The target is the replication restart protein PriB from Shewanella baltica: MTTNNLVLSGTITRSRRFKSPAGIAHSVIMLEHKSQRYEADMLRNVYVQIQVILSGPRFESVAEDLKAGVEVQVQGFMTLQQGRNGQNRLVIHAENVELKT

The starting design is a minibinder of 92 residues: YRRLSERERRFFRRAAERLLRIARRKGRLTPEVEAALEELGRRGDFEALLRFFKLAFPGHYSEEALRAFFQMVRREGDPDALQLFLDELERQ

Co-folded model of the target and the binder:
């Protein structure tokens, strides 16, 4: 058994939508997370920018609300995906999204 | 007729390379498919793109949907949209 499940909240910094030739709806957002955690009794500032992909009909009703400035929490799994410059990058494929507005 | 920009040439070359790998992995790489991909990569010809899909993925996509999608991606230079479609194609 293997586990790949992530929960992350943050603010959407950019958002884009399209449908593929098969008619599958996709929302692609950039999620910005800032927090602080204690690690080995020292304070660590945590900063993450990560792309989140929301695919399929379950997200169509919420897609209009996934705009820059909106705070959300996503739950999903992570995978490497080829990025804009041919470099692999880590992305989240969403299974659930919750608006915090 | 308009001469392709360097960005457009790069787009079609990358698309052709990606489609070649997908066709090879799915066992659909014939001389005809390869020729369509070479023309796509060299000329950026939408008819070569349609020919590729008709040969390698017959009946999977309508010409209208493919045309609309690739015109949007070409016009907007949207590599994320292209990448997600190619991922869909590979997963079939």
């Amino acid at each position: 058994m293997t586990t790949n499940n992530l929960v992350l909240s943050g603010t959407i910094t950019r958002s884009r939508r399209f449908k593929s030739p098969a008619g599958i709806a996709h929302s692609v957002i950039m999620l910005e997370h800032k927090s602080q955690r204690y690690e080995a009794d020292m304070l660590r500032n945590v900063y993450v920018q990560i792309q989140v992909i929301l695919s399929g009909p379950r997200f169509e009703s919420v897609a209009e609300d996934l705009k820059a400035g909106v705070e959300v929490q996503v739950q999903g799994f992570m995978t490497l995906q080829q990025g804009r410059n041919g470099q692999n990058r880590l992305v989240i494929h969403a299974e659930n999204v919750e608006l915090k507005t | 007729y308009r001469r392709l920009s360097e960005r457009e040439r790069r787009f079609f070359r990358r698309a052709a390379e990606r489609l070649l790998r997908i066709a090879r992995r799915k066992g659909r790489l014939t001389p005809e498919v390869e020729a369509a991909l070479e023309e796509l990569g060299r000329r950026g010809d939408f008819e070569a793109l349609l020919r590729f899909f008709k040969l390698a993925f017959p009946g999977h996509y309508s010409e209208e949907a493919l045309r609309a999608f690739f015109q949007m991606v070409r016009r907007e230079g949207d590599p994320d949209a292209l990448q997600l479609f190619l991922d869909e194609l590979e997963r079939q």

The site on PriB is a patch of strands and loops, where Phe18, Pro21 and Ile53 offer nonpolar surface, Ser20 and His26 offer hydrogen bonds, and Arg16 and Arg89 carry positive charge. The starting binder meets it with helices 4 and 5 and nearby loops. Every structure and binding effect described here is a computational prediction, not a measurement.

## Positions 7 and 83

Is mutating the binder's Arg7 to Asp and Gln83 to Val favourable for binding? The prediction is neutral, so the starting design stays. Val83 rests against the target's Gln81, as the glutamine did, while Asp7 only grazes target Asn85. Elsewhere, binder Arg14 reaches target Gln82 and Gly86, but binder Ala65 and Leu84 lose touch with target Pro21 and His26, respectively.

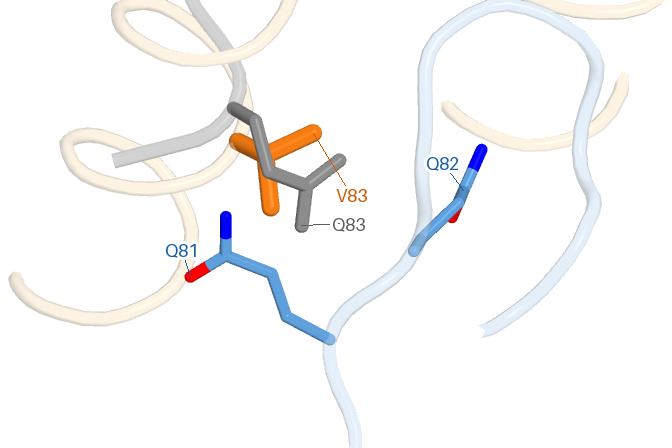
Gln83 to Val, with the old side chain in gray, the new one in orange, and target Gln81 and Gln82 in blue. Here and below, any dashes link polar atoms that lie close in one sampled model; the text goes by what most predictions agree on, which may be fewer bonds.

## Positions 36 and 77

What happens when the binder carries Ala36 to Leu and Gly77 to Leu? Predicted binding stays about level, and the pair is set aside. Neither position holds a steady contact with PriB before or after, so the added nonpolar bulk seems to find no partner there.

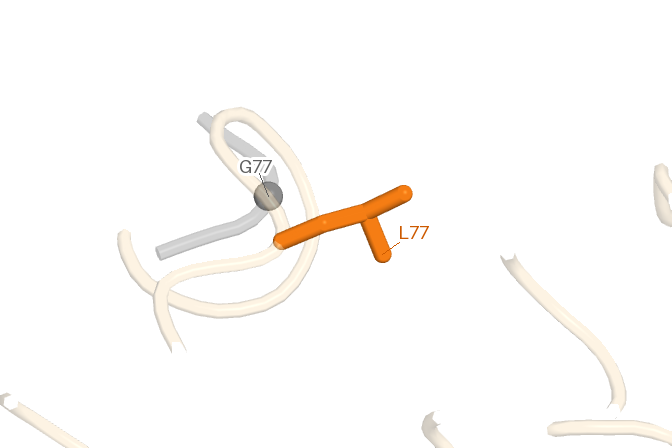
Gly77 to Leu, with no target residue near enough to draw.

## Positions 61 and 80

How does a candidate with Tyr61 to Trp and Asp80 to Tyr rank against the best design so far? Far below it in predicted binding. Trp61 keeps the contact with target Pro21 but loses Ala22. Tyr80 trades salt bridges to target Arg16 and Arg89 for packing against Ile53 and Gln81 and a hydrogen bond to His93. The new contacts may not repay the lost ones in this setting, though either mutation could be responsible.

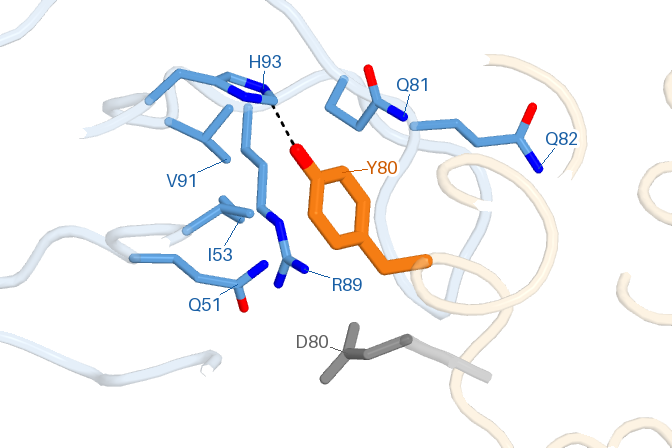
Asp80 to Tyr among target residues including Ile53, Gln81, Arg89 and His93.

## Positions 84 and 88

Would Leu84 to Phe and Glu88 to Phe help binding? No, the pair is predicted to be strongly unfavourable. In the starting design, Leu84 nestles against target Phe18, His26 and Ile53, while Glu88 hydrogen bonds to target Ser20 and His26. The mutant cannot be placed on PriB with confidence, so its contacts are unknown. Crowding by the rings and the loss of a polar partner are both plausible causes.

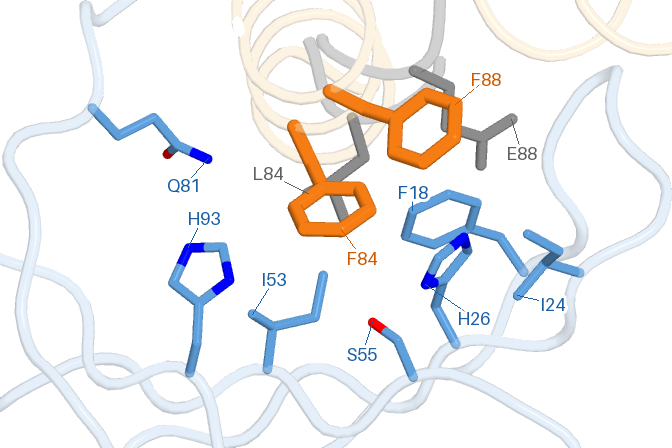
Leu84 to Phe and Glu88 to Phe, with target residues including Phe18, Ile24, His26 and Ile53.

## Positions 7, 71 and 83

What do Arg7 to Asp, Gln71 to Ala and Gln83 to Val do together? Predicted binding improves slightly, making this the best design so far. Asp7 now lies against target Asn85, Val83 keeps the contact with target Gln81, and binder Arg14 gains target Gln82 and Gly86. Only Gln71 to Ala separates this from the first candidate, yet position 71 has no steady contact in either form, so its contacts do not explain the small gain.

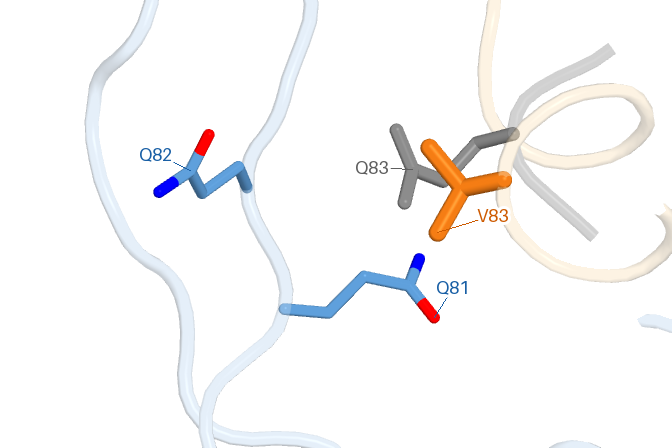
Gln83 to Val beside target Gln81 and Gln82.

## Positions 14 and 75

Where does a candidate with Arg14 to Gly and Arg75 to Glu rank? About level with the best design so far in modelled binding, so it is not kept. Glycine gives up the arginine's packing against target Gln82 and Gly86 and its hydrogen bond to the Gly86 backbone, while position 75 stays out of contact. Binder Glu8 and Phe11 pick up target Arg84, which may compensate.

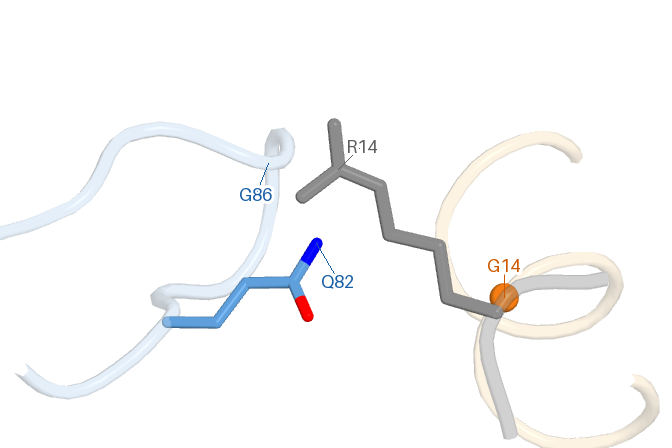
Arg14 to Gly beside target Gln82 and Gly86.

## Positions 68 and 79

Are Ala68 to Glu and Pro79 to Tyr favourable? Yes, binding is predicted to improve, and both are carried forward. Position 68 has no steady contact either way. Tyr79 leans on target Arg84, as the proline did, and binder Phe11 now joins it. Aromatic rings can lie against an arginine's flat charged group, which might help here, but neither mutation can be credited separately.

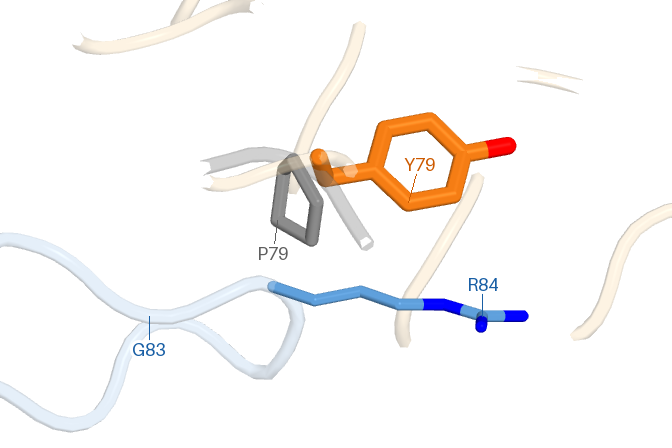
Pro79 to Tyr beside target Gly83 and Arg84.

## Positions 14, 78, 80 and 83

What becomes of binding with Arg14 to Ser, Asp78 to Ile, Asp80 to Tyr and Val83 to Ser? It is predicted to stay about level, and none is adopted. The aspartates' salt bridges to target Arg16 and Arg89 disappear, leaving Ile78 brushing target Arg16 and Arg84, and Tyr80 against target Val28. However, both serines hydrogen bond to target Gln82, and binder Glu76 pairs with target Arg16. These substitute polar contacts may explain why losing the acids is tolerated here.

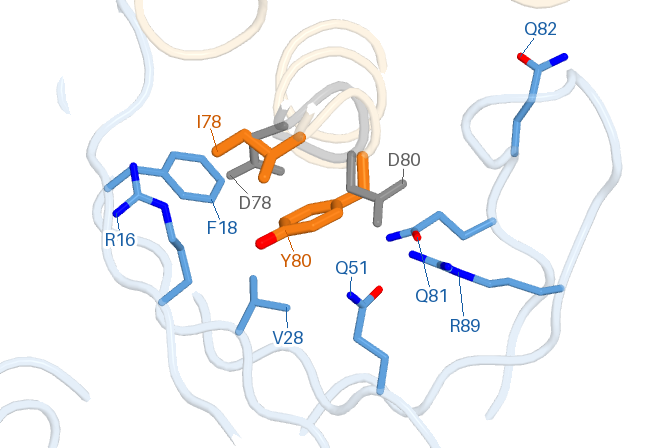
Asp80 to Tyr and Asp78 to Ile, with target residues including Arg16, Val28 and Arg89.

## Positions 36, 39, 60 and 86

How does a candidate with Ala36 to Leu, Glu39 to Arg, His60 to Leu and Leu86 to Phe compare? It ranks slightly higher in predicted binding and becomes the best design so far. None of these positions steadily touches PriB before or after, so any effect is probably indirect. Binder Phe11 gains packing and a backbone hydrogen bond with target Gln82, and binder Arg14 regains its bond to target Gly86, while binder Tyr79 leaves target Arg84.

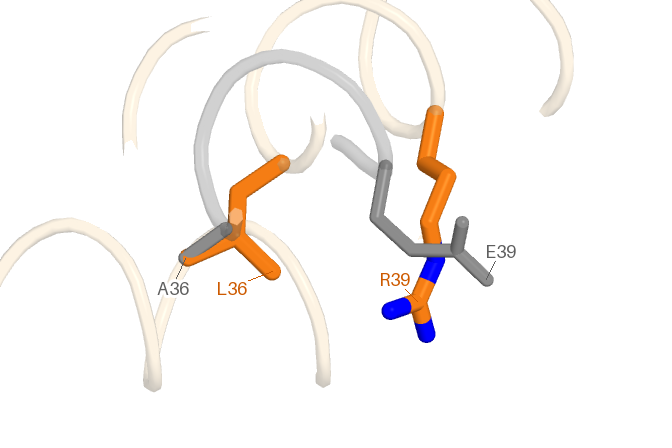
Ala36 to Leu and Glu39 to Arg, with no target residue close enough to show.

## Positions 14, 64 and 86

Does binding benefit from Arg14 to Ala, Glu64 to Arg and Phe86 to Asn? The computed effect is neutral, and the design stays as it is. Alanine cannot make the arginine's hydrogen bonds to target Gly86 and Asn88, and only skims Gln82 and Gly86. The other two positions remain off the interface. Once again, binder Arg14 looks dispensable despite its contacts.

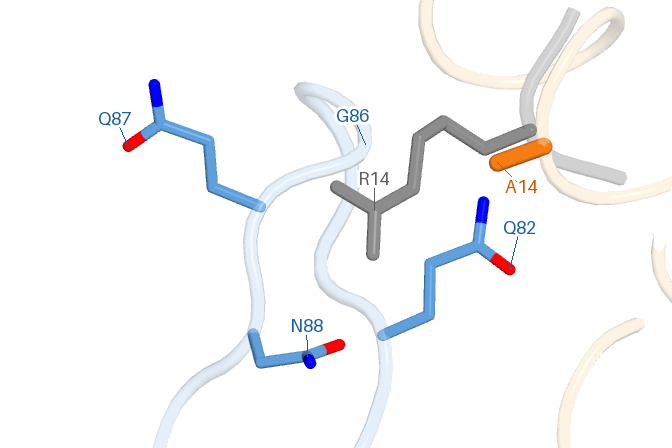
Arg14 to Ala near target Gln82, Gly86, Gln87 and Asn88.

## Positions 83 and 88

What happens with Val83 to Phe and Glu88 to Gln? Predicted binding deteriorates sharply. Phe83 keeps the valine's contact with target Gln82 but loses Gln81. Gln88 still hydrogen bonds to target Ser20, but no longer bonds to His26 or touches Ile24. Glutamine is nearly the size of glutamate, so this spot may need the carboxylate itself, although the bulky Phe83 could share the blame.

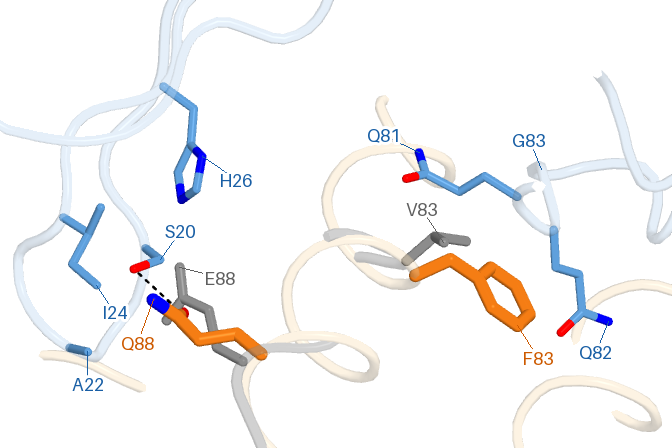
Glu88 to Gln and Val83 to Phe, with target residues including Ser20, His26, Gln81 and Gln82.

## Positions 10, 80, 85 and 87

Where do Arg10 to Leu, Asp80 to Trp, Phe85 to Trp and Asp87 to Gln place the binder? Far below the best design so far in predicted binding. Leu10 touches target Asn85 without the arginine's hydrogen bond to its backbone. Trp80 replaces salt bridges to target Arg16, Arg84 and Arg89 with packing against Gln51, Gln81, Arg89 and Val91. Trp85 reaches target Ser20 as well as Pro21, and position 87 still only grazes target Gln81. Extra packing appears a poor exchange for the polar contacts lost.

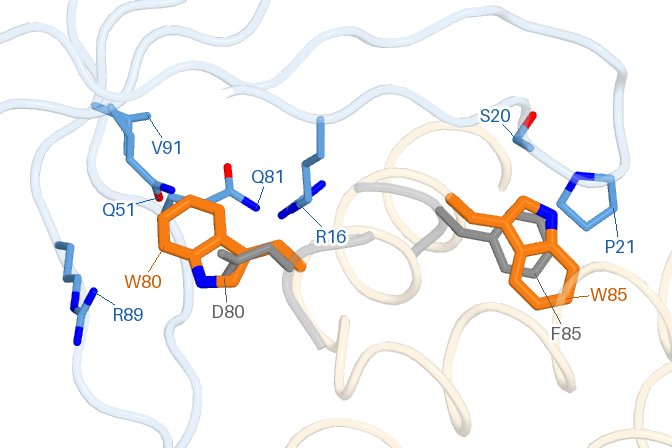
Asp80 to Trp and Phe85 to Trp, with target residues including Arg16, Pro21, Gln81 and Arg89.

## Positions 83 and 88 again

Is Val83 to His with Glu88 to Met a favourable change? No, it is computed to be very unfavourable. His83 preserves the packing against target Gln81 and Gln82. Met88 lies against target Ile24 and His26, but the hydrogen bonds to Ser20 and His26 are gone. Their loss is the likelier cause, since position 83 keeps its partners.

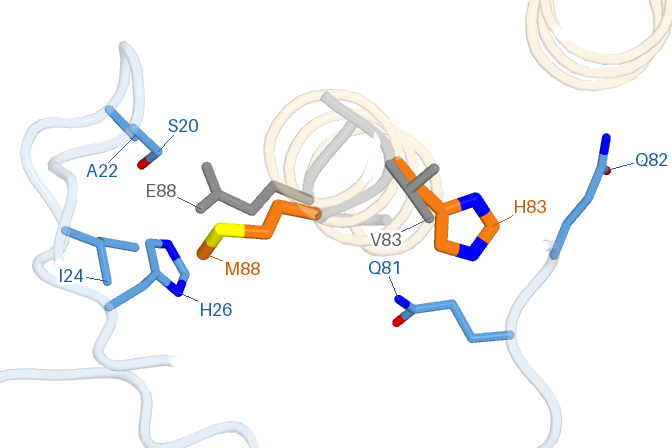
Glu88 to Met and Val83 to His, with target residues including Ser20, Ile24, His26 and Gln81.

## Positions 11, 14 and 85

How does binding respond to Phe11 to Leu, Arg14 to Gln and Phe85 to Glu? It is predicted to fall steeply. Leu11 holds on to target Arg84 but loses Gln82, and Gln14 keeps target Gly86 but loses Asn88. Glu85 still meets target Pro21, putting a charge where an aromatic ring covered nonpolar surface. Since other candidates tolerate losing Arg14, suspicion falls on the two phenylalanine replacements.

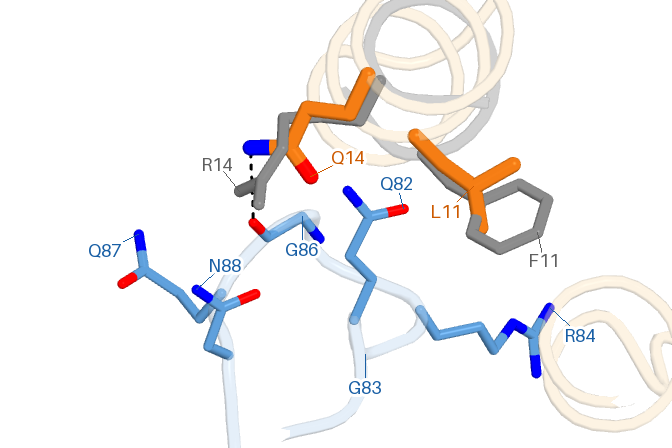
Arg14 to Gln and Phe11 to Leu, with target residues including Gln82, Arg84, Gly86 and Asn88.

## Positions 11 and 80

How should Phe11 to Tyr with Asp80 to Thr be ranked? Below the best design so far in modelled binding. Tyr11 retains the contacts with target Gln82 but not Arg84. Thr80 touches target Val28 and hydrogen bonds to Arg89, probably a weak substitute for the aspartate's salt bridges, though the change at position 11 may also matter.

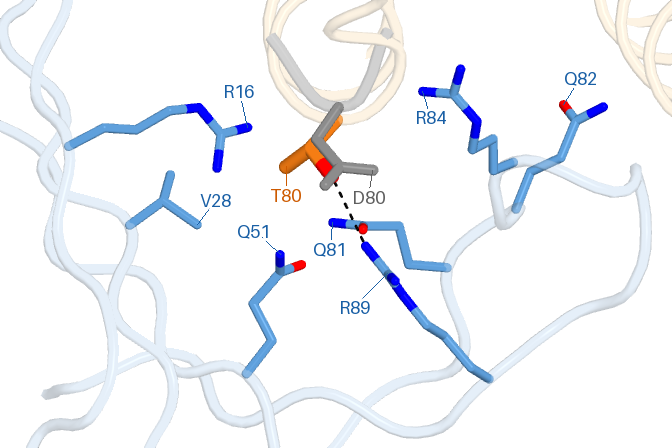
Asp80 to Thr among target residues including Arg16, Val28, Arg84 and Arg89.

## Positions 7, 80 and 84

Are Asp7 to Gln, Asp80 to Glu and Leu84 to Met good for binding? They are predicted to neither help nor harm, and are not kept. Gln7 loosens the contact with target Asn85. Glu80 loses target Arg84 but still pairs with Arg16 and Arg89, adding hydrogen bonds to Gln51 and Gln81. Met84 covers target Phe18 and Ile53 as leucine did, plus His26 and Val28. Preserving the charge at 80 and a nonpolar chain at 84 may be why so little changes.

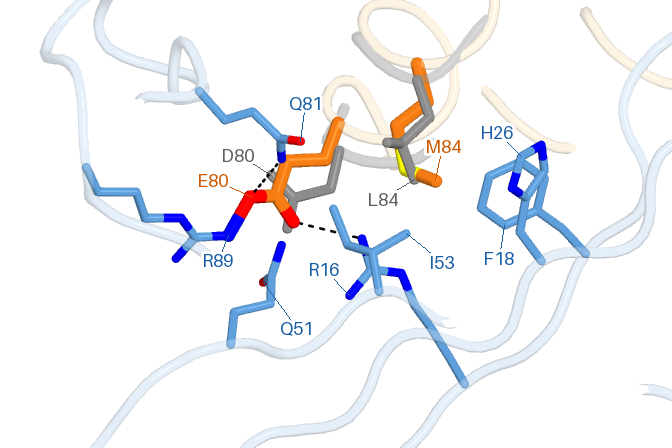
Leu84 to Met and Asp80 to Glu, with target residues including Arg16, Phe18, Ile53 and Arg89.

## Positions 80 and 88

What follows from Asp80 to Gln and Glu88 to Met? Predicted binding becomes far worse. Gln80 hydrogen bonds to target Arg16, Gln51 and Gln81 but cannot form salt bridges. Met88 keeps the packing against target Ile24 without the bonds to Ser20 and His26. Both acids go at once, so their shares of the loss cannot be separated.

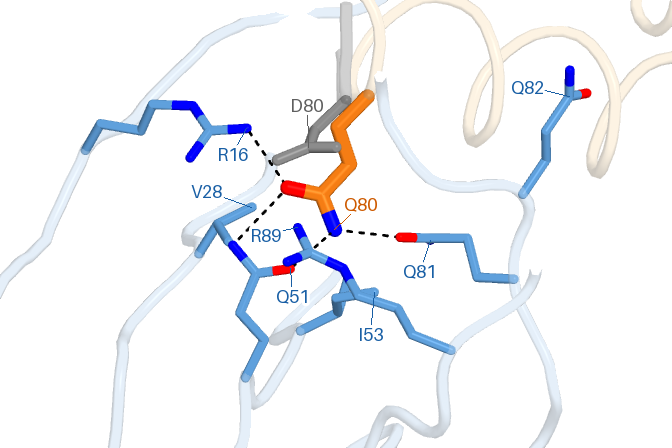
Asp80 to Gln among target residues including Arg16, Gln51, Gln81 and Arg89.

## The final design and its lessons

The best design overall has this sequence: YRRLSEDERRFFRRAAERLLRIARRKGRLTPEVEALLERLGRRGDFEALLRFFKLAFPGLYSEEALREFFAMVRREGDYDALVLFFDELERQ

It carries Arg7 to Asp, Ala36 to Leu, Glu39 to Arg, His60 to Leu, Ala68 to Glu, Gln71 to Ala, Pro79 to Tyr, Gln83 to Val and Leu86 to Phe. Together they put its predicted binding far above the start, with a confidently modelled interface.

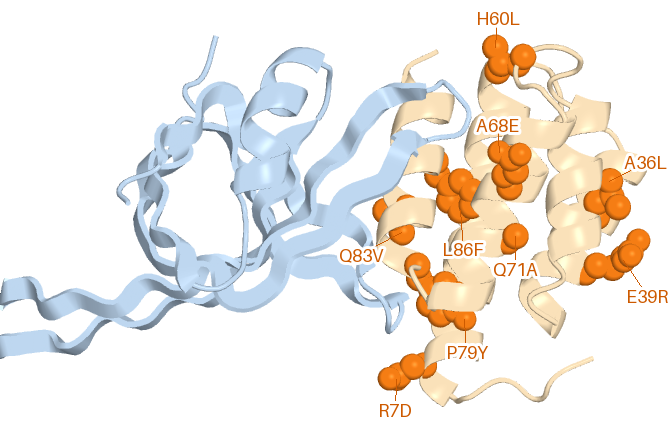
The final complex, with the target in pale blue, the binder in pale orange, and side chains that differ from the start as orange spheres.

The predictions favour a binder that covers the target's Phe18, Pro21 and Ile53 with nonpolar side chains. Binder Tyr61, Ala65, Leu66, Phe69, Met72, Ala81, Leu84 and Phe85 do that work. Methionine is tolerated at 84, whereas candidates with phenylalanine there, or tryptophan or glutamate at 85, fare badly.

They also favour two acids on helix 5. Binder Glu88 hydrogen bonds to target Ser20 and His26, and every candidate replacing it is far worse, though each carries another mutation too. Position 80 is best left as aspartate or glutamate, facing target Arg16 and Arg89. The only candidate that drops this charge without penalty gains other polar contacts, including a salt bridge to Arg16.

Along the target's stretch from Gln81 to Asn88, the predictions support keeping binder Phe11 and a modest side chain such as valine at binder position 83, while binder Arg14 is replaceable. Since the mutations come in groups, these preferences are inferences. The main thing they suggest avoiding is trading well-matched charges and hydrogen bonds for bulk alone.